Q: An aspartate on a helix of our target, diamine acetyltransferase, sits among tyrosine, histidine and glutamine side chains from a 64-residue minibinder.

The target is: MLRIEKINGKNVWEILKLRVSESQKEFVATNDVSIIEAYTTITANGFAFPFGIYDGKTPVGFMMIGYDSADYWEDTPDIARENYSLWRLMIDENYQKKGFGREAVALGLDFIKSFPCGKSECCWLSYEPENEVARQLYRSFGFVETGDMVGGEIIAVLKL

The starting binder is: MAKQIPLSNGHAIGLYQMPDGTILAHLYHFDKEGNVDMFDSVDIYDKTMEEAEAEMREKFKKYN

This is the structural model for those sequences.
């Protein structure tokens, strides 16, 4: 079973080595980019929570949770205001097809439902229209596509 | 439908009802540093959220 651990100086380098498959590279930011985004969000007094995903001691993925990001990034949709987001999720290509994406989403939602930034009505996320793996995963948790887009990505929402 | 039920010492039950009615139910621990550890998980079929909660409370006793 998985756990999530905050990114820190001891674990960051092994998380940076994780890679998605070639077919997925255009759908997911690299982990260094995501951690840079987390850092610049935090230094602007925003809320970003980057995590390594672990199976025991083995790093298998990366996840980042956001909150109230509407004022920090160009073109962030209004749904982001005072709501949580599953901002990033990747599972290393060597650990896919083991149910780890499903477990990771559950852990991310567990973290969100602890309401670290206060109670909120929704969790939102987005994915490329061509990313059928992401669509199927999030639909299985009850995320519903809103019909809106951000940066060419489909917006989906889960009521908390 | 999602429900989170606090237990003792940073433990909790997570319940996520899928569109097909299946409930993903798990036990997790939230530490003081914000790390989250899922230490038990089960798919529950053909039961209510209340029945799933009761089942997971019983499972939690095995860890005490």
């Amino acid at each position: 079973m998985l756990r999530i651990e905050k990114i820190n100086g001891k674990n960051v380098w092994e998380i940076l080595k994780l890679r998605v498959s070639e077919s997925q590279k255009e759908f997911v930011a690299t982990n260094d980019v995501s951690i840079i985004e987390a850092y610049t969000t935090i230094t602007a007094n925003g809320f970003a929570f980057p995590f390594g995903i672990y199976d025991g001691k083995t790093p298998v993925g990366f996840m980042m949770i956001g909150y109230d990001s509407a004022d920090y990034w160009e073109d962030t949709p209004d749904i982001a205001r005072e709501n949580y987001s599953l901002w990033r999720l990747m599972i290393d290509e060597n650990y896919q097809k083991k149910g780890f994406g499903r477990e990771a989403v559950a852990l991310g939602l567990d973290f969100i439902k602890s309401f670290p930034c206060g109670k909120s009505e929704c969790c939102w996320l987005s994915y490329e229209p061509e990313n059928e793996v992401a669509r199927q995963l999030y639909r299985s948790f009850g995320f519903v596509e809103t019909g809106d887009m951000v940066g060419g990505e489909i917006i989906a929402v889960l009521k908390l | 439908m999602a429900k989170q039920i606090p237990l003792s010492n940073g433990h909790a039950i997570g319940l996520y009802q899928m569109p097909d009615g299946t409930i993903l139910a798990h036990l997790y621990h939230f530490d003081k540093e914000g790390n989250v550890d899922m230490f038990d998980s089960v798919d529950i079929y053909d039961k209510t959220m209340e029945e799933a909660e009761a089942e997971m409370r019983e499972k939690f006793k095995k860890y005490n």

How do they fit together?

A: All structures and outcomes here are computed predictions, with no assay behind them. That aspartate is the target's Asp110, and the binder's strands lie across its helix. The binder's fourth strand also pairs, backbone to backbone, with a target strand at Leu2 and Ile4. Each candidate is compared with the reference, meaning the best design so far.

Q: How does mutating asparagine 35 to lysine affect how favourable binding is?

A: Predicted binding becomes less favourable. Asn35, on the fourth strand, rests against the target's Glu5 and hydrogen-bonds to the backbone of Lys6. The lysine candidate has no reliable pose, perhaps because a long, positive side chain cannot reproduce that short-range bond.

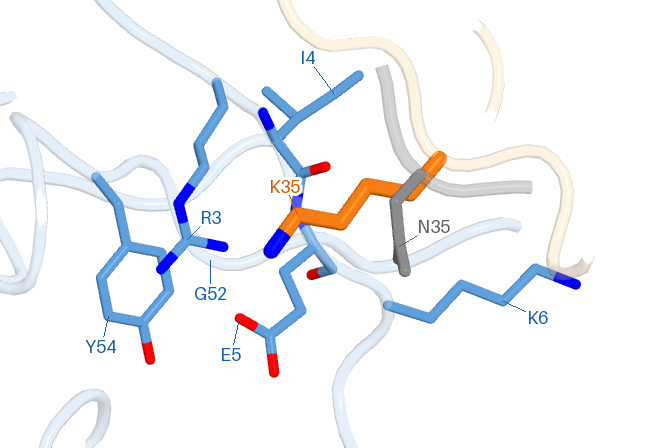
Asparagine 35 (gray) to lysine (orange), overlaid on the reference pose, with target residues including Glu5 and Lys6 in blue. Only one of the repeated predictions is pictured each time, with dashes for its possible hydrogen bonds; some don't hold up in repeat predictions, and the text doesn't count them.

Q: I'm worried that tyrosine 16 to phenylalanine might wreck binding. Should I be?

A: Yes, binding is predicted to worsen. On the second strand, Tyr16 touches the target's Leu109 and hydrogen-bonds to the side chain and backbone of Asp110. Phenylalanine lacks only the hydroxyl, yet leaves the binder's placement uncertain, which suggests that this group helps anchor it.

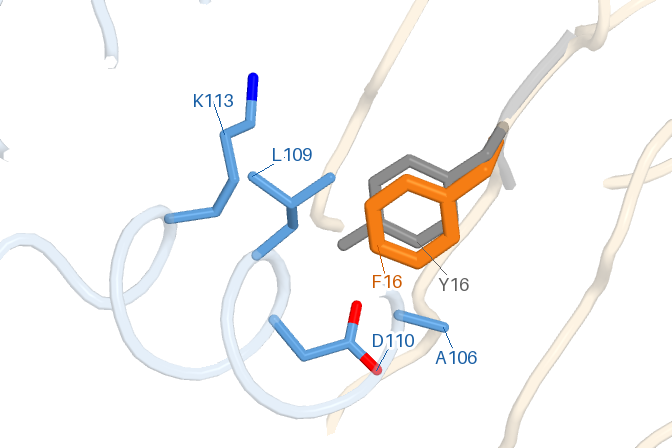
Tyrosine 16 to phenylalanine, beside the target's Leu109 and Asp110.

Q: Might methionine 38 to isoleucine make it bind more poorly?

A: Yes, poorer binding is expected. Met38 pairs its backbone with the target's Leu2 and lays its side chain against Met1 and Leu107. No dependable pose emerges with isoleucine. It is also hydrophobic, but being shorter and branched, it may fit this space less well.

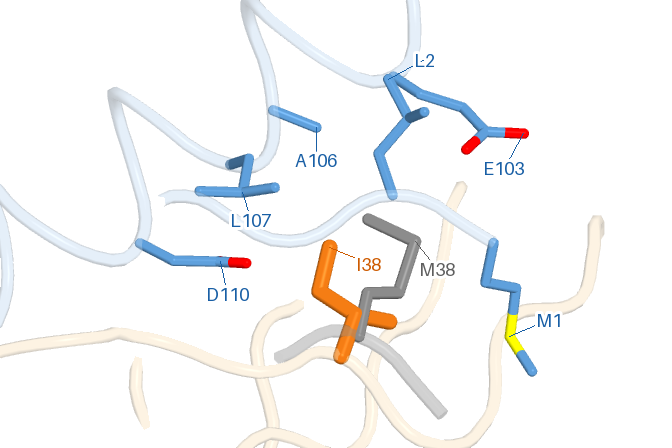
Methionine 38 to isoleucine, near the target's Met1, Leu2 and Leu107.

Q: Does asparagine 35 to aspartate retain, exceed or fall short of the reference's binding?

A: It falls short in the prediction, with no settled pose. Aspartate has asparagine's shape but cannot donate a side-chain hydrogen bond to the target's Lys6 backbone, and it brings negative charge near Glu5. Since either charge loses here, the neutral amide probably matters.

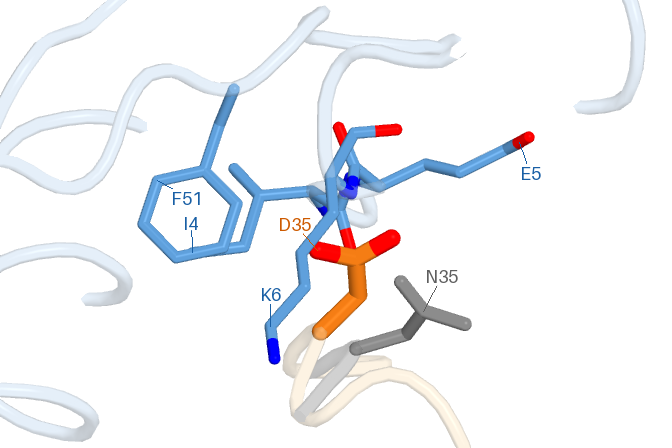
Asparagine 35 to aspartate, overlaid on the reference pose by the target's Glu5 and Lys6.

Q: How would you describe the impact of valine 36 to aspartate?

A: Negative for predicted binding. Val36 pairs its backbone with the target's Ile4 and nestles among Ile4, Leu107 and Phe111. The aspartate candidate cannot be placed with confidence, plausibly because burying a charge in that greasy patch strips away its water with little in return.

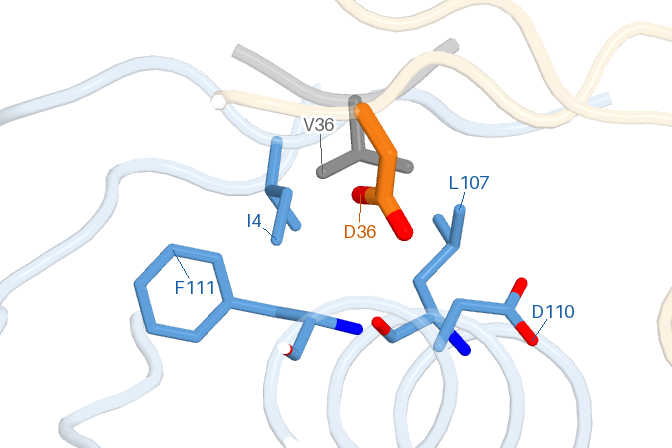
Valine 36 to aspartate, overlaid on the reference pose among the target's Ile4, Leu107 and Phe111.

Q: What does glutamine 4 to tyrosine do to the favourability of binding?

A: It goes down, as modelled. Gln4, on the first strand, hydrogen-bonds to the target's Asp110 backbone and leans on Lys113. A rigid ring may be unable to follow the slender amide into that spot, though there is no trustworthy pose to confirm it.

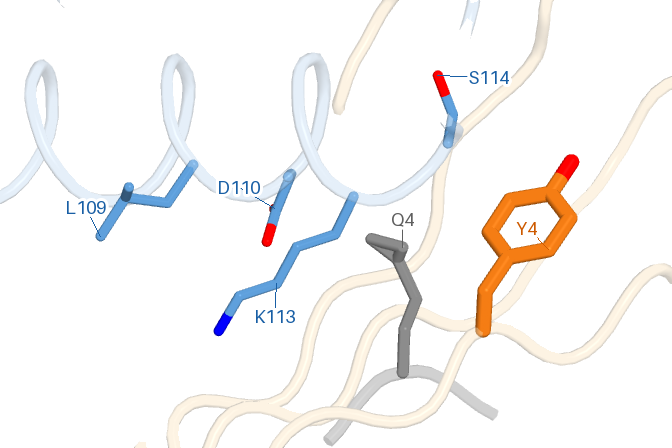
Glutamine 4 to tyrosine, near the target's Asp110 and Lys113.

Q: Should I worry about histidine 26 to lysine?

A: Yes, weaker binding is predicted. His26, on the third strand, lies against the target's Asp110 and hydrogen-bonds to it. Lysine could in principle form a salt bridge, but no clear pose results. The ring's shape and bonding direction may count for more than opposite charge.

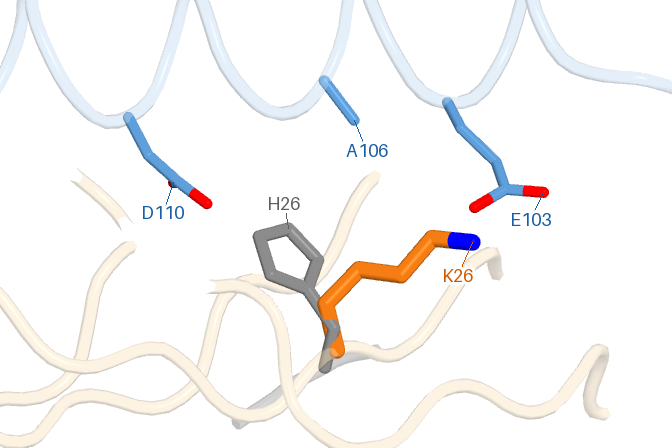
Histidine 26 to lysine, with the target's Glu103, Ala106 and Asp110.

Q: Would you expect poorer binding from methionine 38 to phenylalanine?

A: Yes, that is the prediction, and the pose is again uncertain. With both a branched side chain and an aromatic one losing, the space between the target's Met1 and Leu107 seems to suit methionine's narrow, flexible chain.

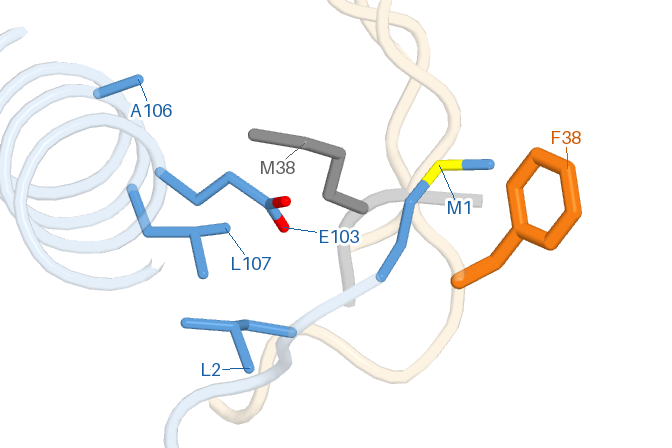
Methionine 38 to phenylalanine, overlaid on the reference pose near the target's Met1, Leu2 and Leu107.

Q: How does aspartate 37 to glutamate measure up to the reference?

A: It exceeds it in predicted binding and becomes the new reference. This fourth-strand residue lies against the target's Arg3 before and after. The extra methylene may position the negative charge more comfortably by the arginine, but no new salt bridge appears.

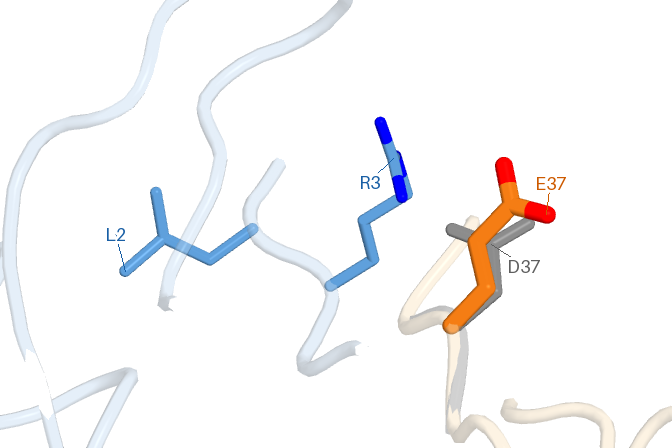
Aspartate 37 to glutamate, beside the target's Leu2 and Arg3.

Q: With Glu37 in place, what is the impact of phenylalanine 39 to tryptophan?

A: Most likely negative, going by the prediction. Phe39, also on the fourth strand, only grazes the target's Met1, and the tryptophan candidate has no convincing pose. Extra bulk may be awkward here, although so marginal a contact explains little.

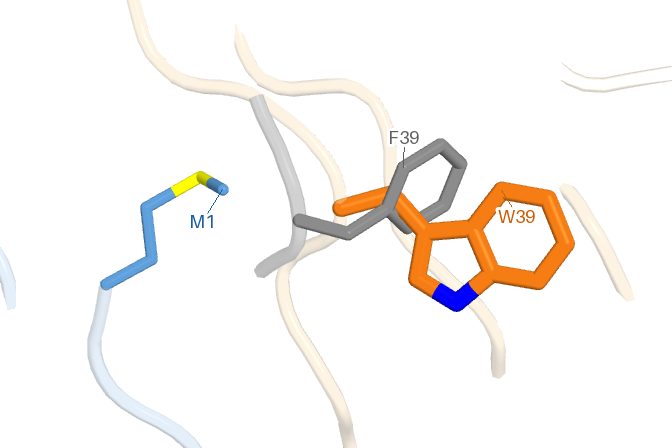
Phenylalanine 39 to tryptophan, near the target's Met1.

Q: How is the favourability of binding affected by phenylalanine 39 to leucine?

A: It rises greatly in the prediction, so Leu39 joins Glu37 in the reference. Leucine also just brushes the target's Met1, so the contacts don't explain the gain. Taken with tryptophan's loss, it hints that a smaller, nonaromatic side chain suits the binder's own structure here.

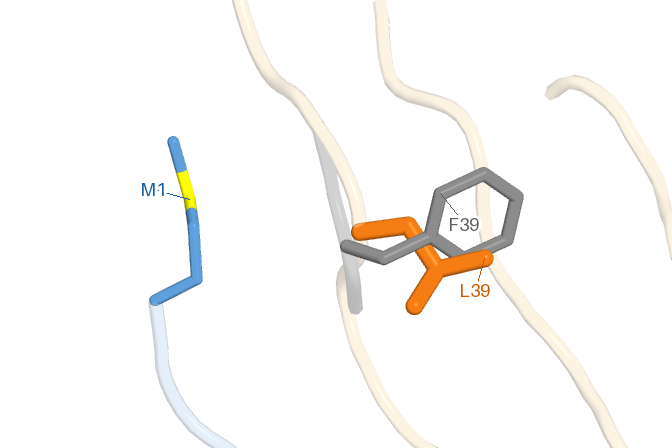
Phenylalanine 39 to leucine, near the target's Met1.

Q: Is tyrosine 28 to valine a cause for concern?

A: Yes, modelled binding worsens. Either residue touches the target's Asp110 from the third strand, but contacts shift elsewhere. The binder's Ala2 backbone gains a hydrogen bond to Lys113, its Gln4 bonds to the Asp110 backbone, and its His26 meets Ala106. Meanwhile its Tyr16 loses Ala106 and its Phe30 loses Phe111. The lost aromatic packing may outweigh those gains.

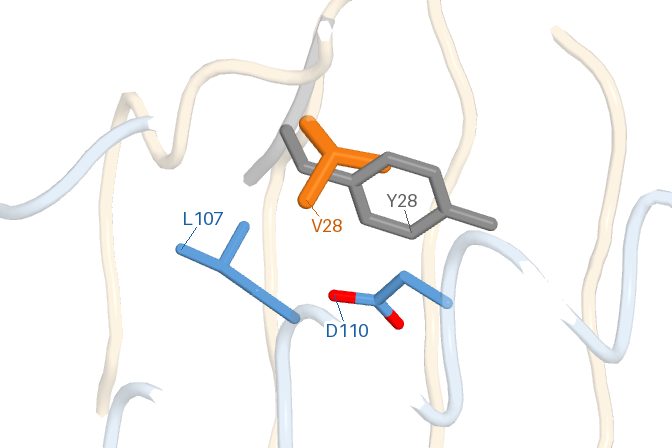
Tyrosine 28 to valine, by the target's Leu107 and Asp110.

Q: Might the serine 41 to leucine candidate bind more poorly?

A: Yes, far poorer binding is expected. Ser41, on the fourth strand, touches the target's Met1. Leucine keeps that contact and reaches Glu103 too, but a greasy group against a carboxylate may crowd it or cut it off from water.

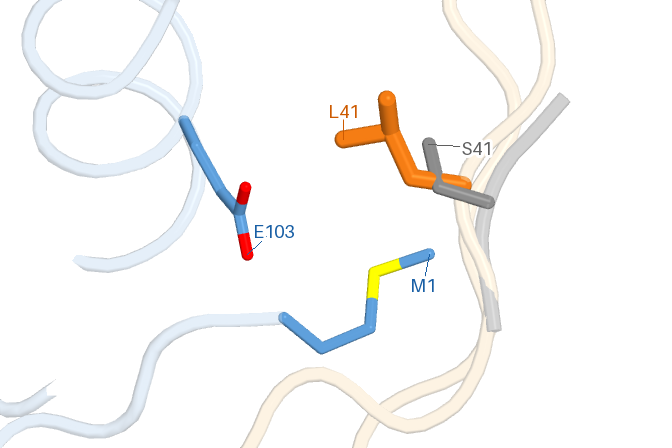
Serine 41 to leucine, with the target's Met1 and Glu103.

Q: Does methionine 18 to valine match, beat or trail the reference?

A: It trails far behind in computed binding. Met18, on the second strand, rests on the target's Phe141, while valine touches both Phe141 and Ser140. Those contacts alone don't account for the drop; possibly the short, branched side chain covers the ring less snugly.

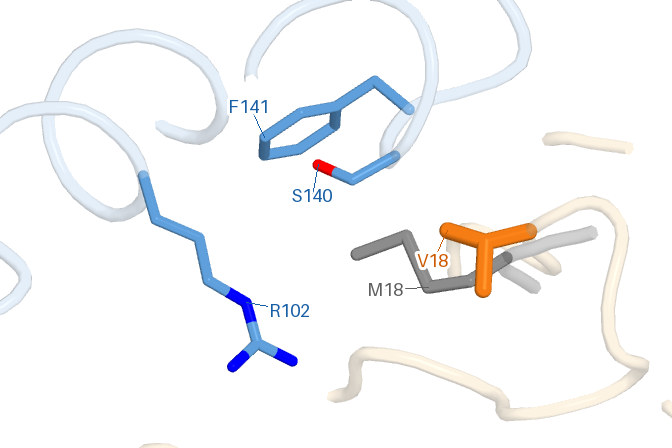
Methionine 18 to valine, near the target's Ser140 and Phe141.

Q: What impact does alanine 2 to tyrosine have?

A: A negative one is predicted. Ala2, on the first strand, contacts the target's Lys113. Tyrosine keeps that and adds a hydrogen bond to Asp110, while the binder's Tyr16 gains one to the target's Ala106 backbone. The added bonds leave the loss unexplained, though they may not repay the cost of displacing water.

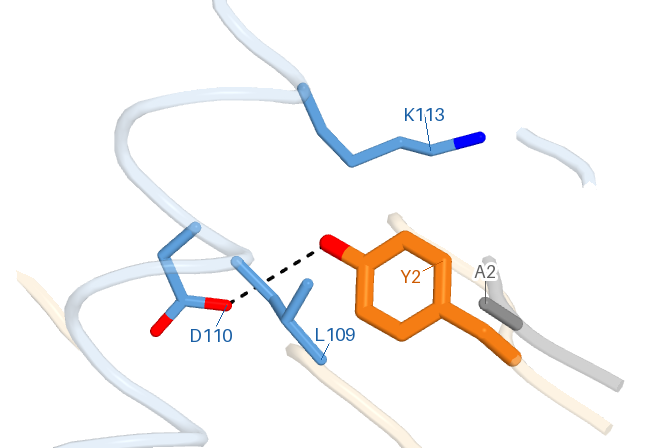
Alanine 2 to tyrosine, beside the target's Asp110 and Lys113.

Q: Does leucine 24 to glutamine make binding more or less favourable?

A: Much less, according to the prediction. Leu24, on the third strand, sits against the target's Arg102 and Phe141. Glutamine gives no reliable pose. Its polar amide is probably a poor substitute for hydrocarbon next to the phenyl ring and the arginine's nonpolar stem.

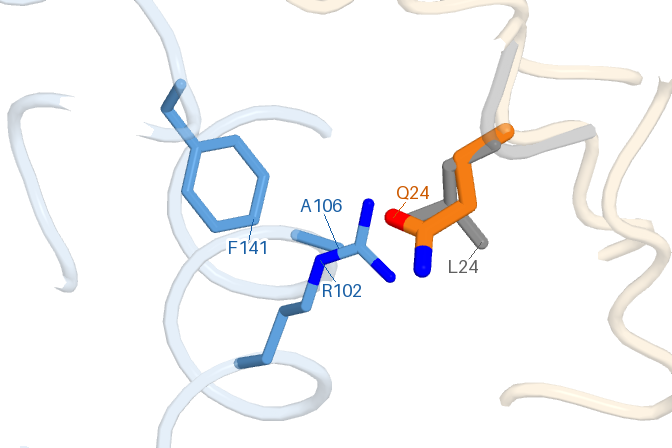
Leucine 24 to glutamine, among the target's Arg102, Ala106 and Phe141.

Q: I'm worried that valine 36 to isoleucine might hurt binding. Should I be?

A: No, it is predicted to enhance it, and the mutation is kept. Isoleucine preserves the backbone pairing with the target's Ile4 and the contacts with Ile4, Leu107 and Phe111. Its extra carbon plausibly fills that hydrophobic patch more fully, consistent with aspartate's loss here.

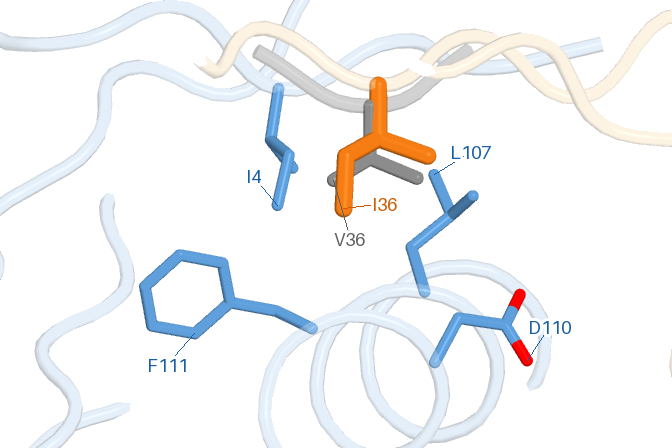
Valine 36 to isoleucine, among the target's Ile4, Leu107 and Phe111.

Q: Which candidate ranks highest overall?

A: The one combining aspartate 37 to glutamate, phenylalanine 39 to leucine and valine 36 to isoleucine. Its predicted binding is far better than the start's, and its interface is modelled with confidence.

Its sequence is: MAKQIPLSNGHAIGLYQMPDGTILAHLYHFDKEGNIEMLDSVDIYDKTMEEAEAEMREKFKKYN

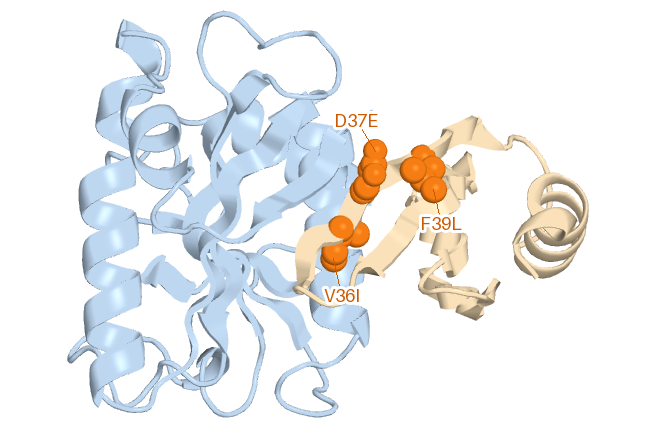
The whole final complex, with the target pale blue, the binder pale orange and the side chains that differ from the start as orange spheres.

Q: So what does this target want from a binder?

A: The predictions favour a strand paired with the target's Leu2 and Ile4, carrying a neutral amide at binder position 35, isoleucine at 36, glutamate at 37, flexible methionine at 38 and leucine at 39. Around the target's Asp110, they favour the hydrogen-bonding rings of Tyr16 and His26, supported by Tyr28 and Gln4. Against its Phe141, they favour hydrophobic Met18 and Leu24. The binder's Phe30 also meets Phe111, and its Asp43 forms a salt bridge with Arg102, though no candidate varies either.

They disfavour charge at binder positions 35 and 36, lysine at 26, a polar residue at 24, branching near the backbone at 18 or 38, and added bulk at 2, 4, 38, 39 or 41. Extra contacts alone do not improve predicted binding; the favoured mutations keep their existing partners and adjust the side chain's size and shape.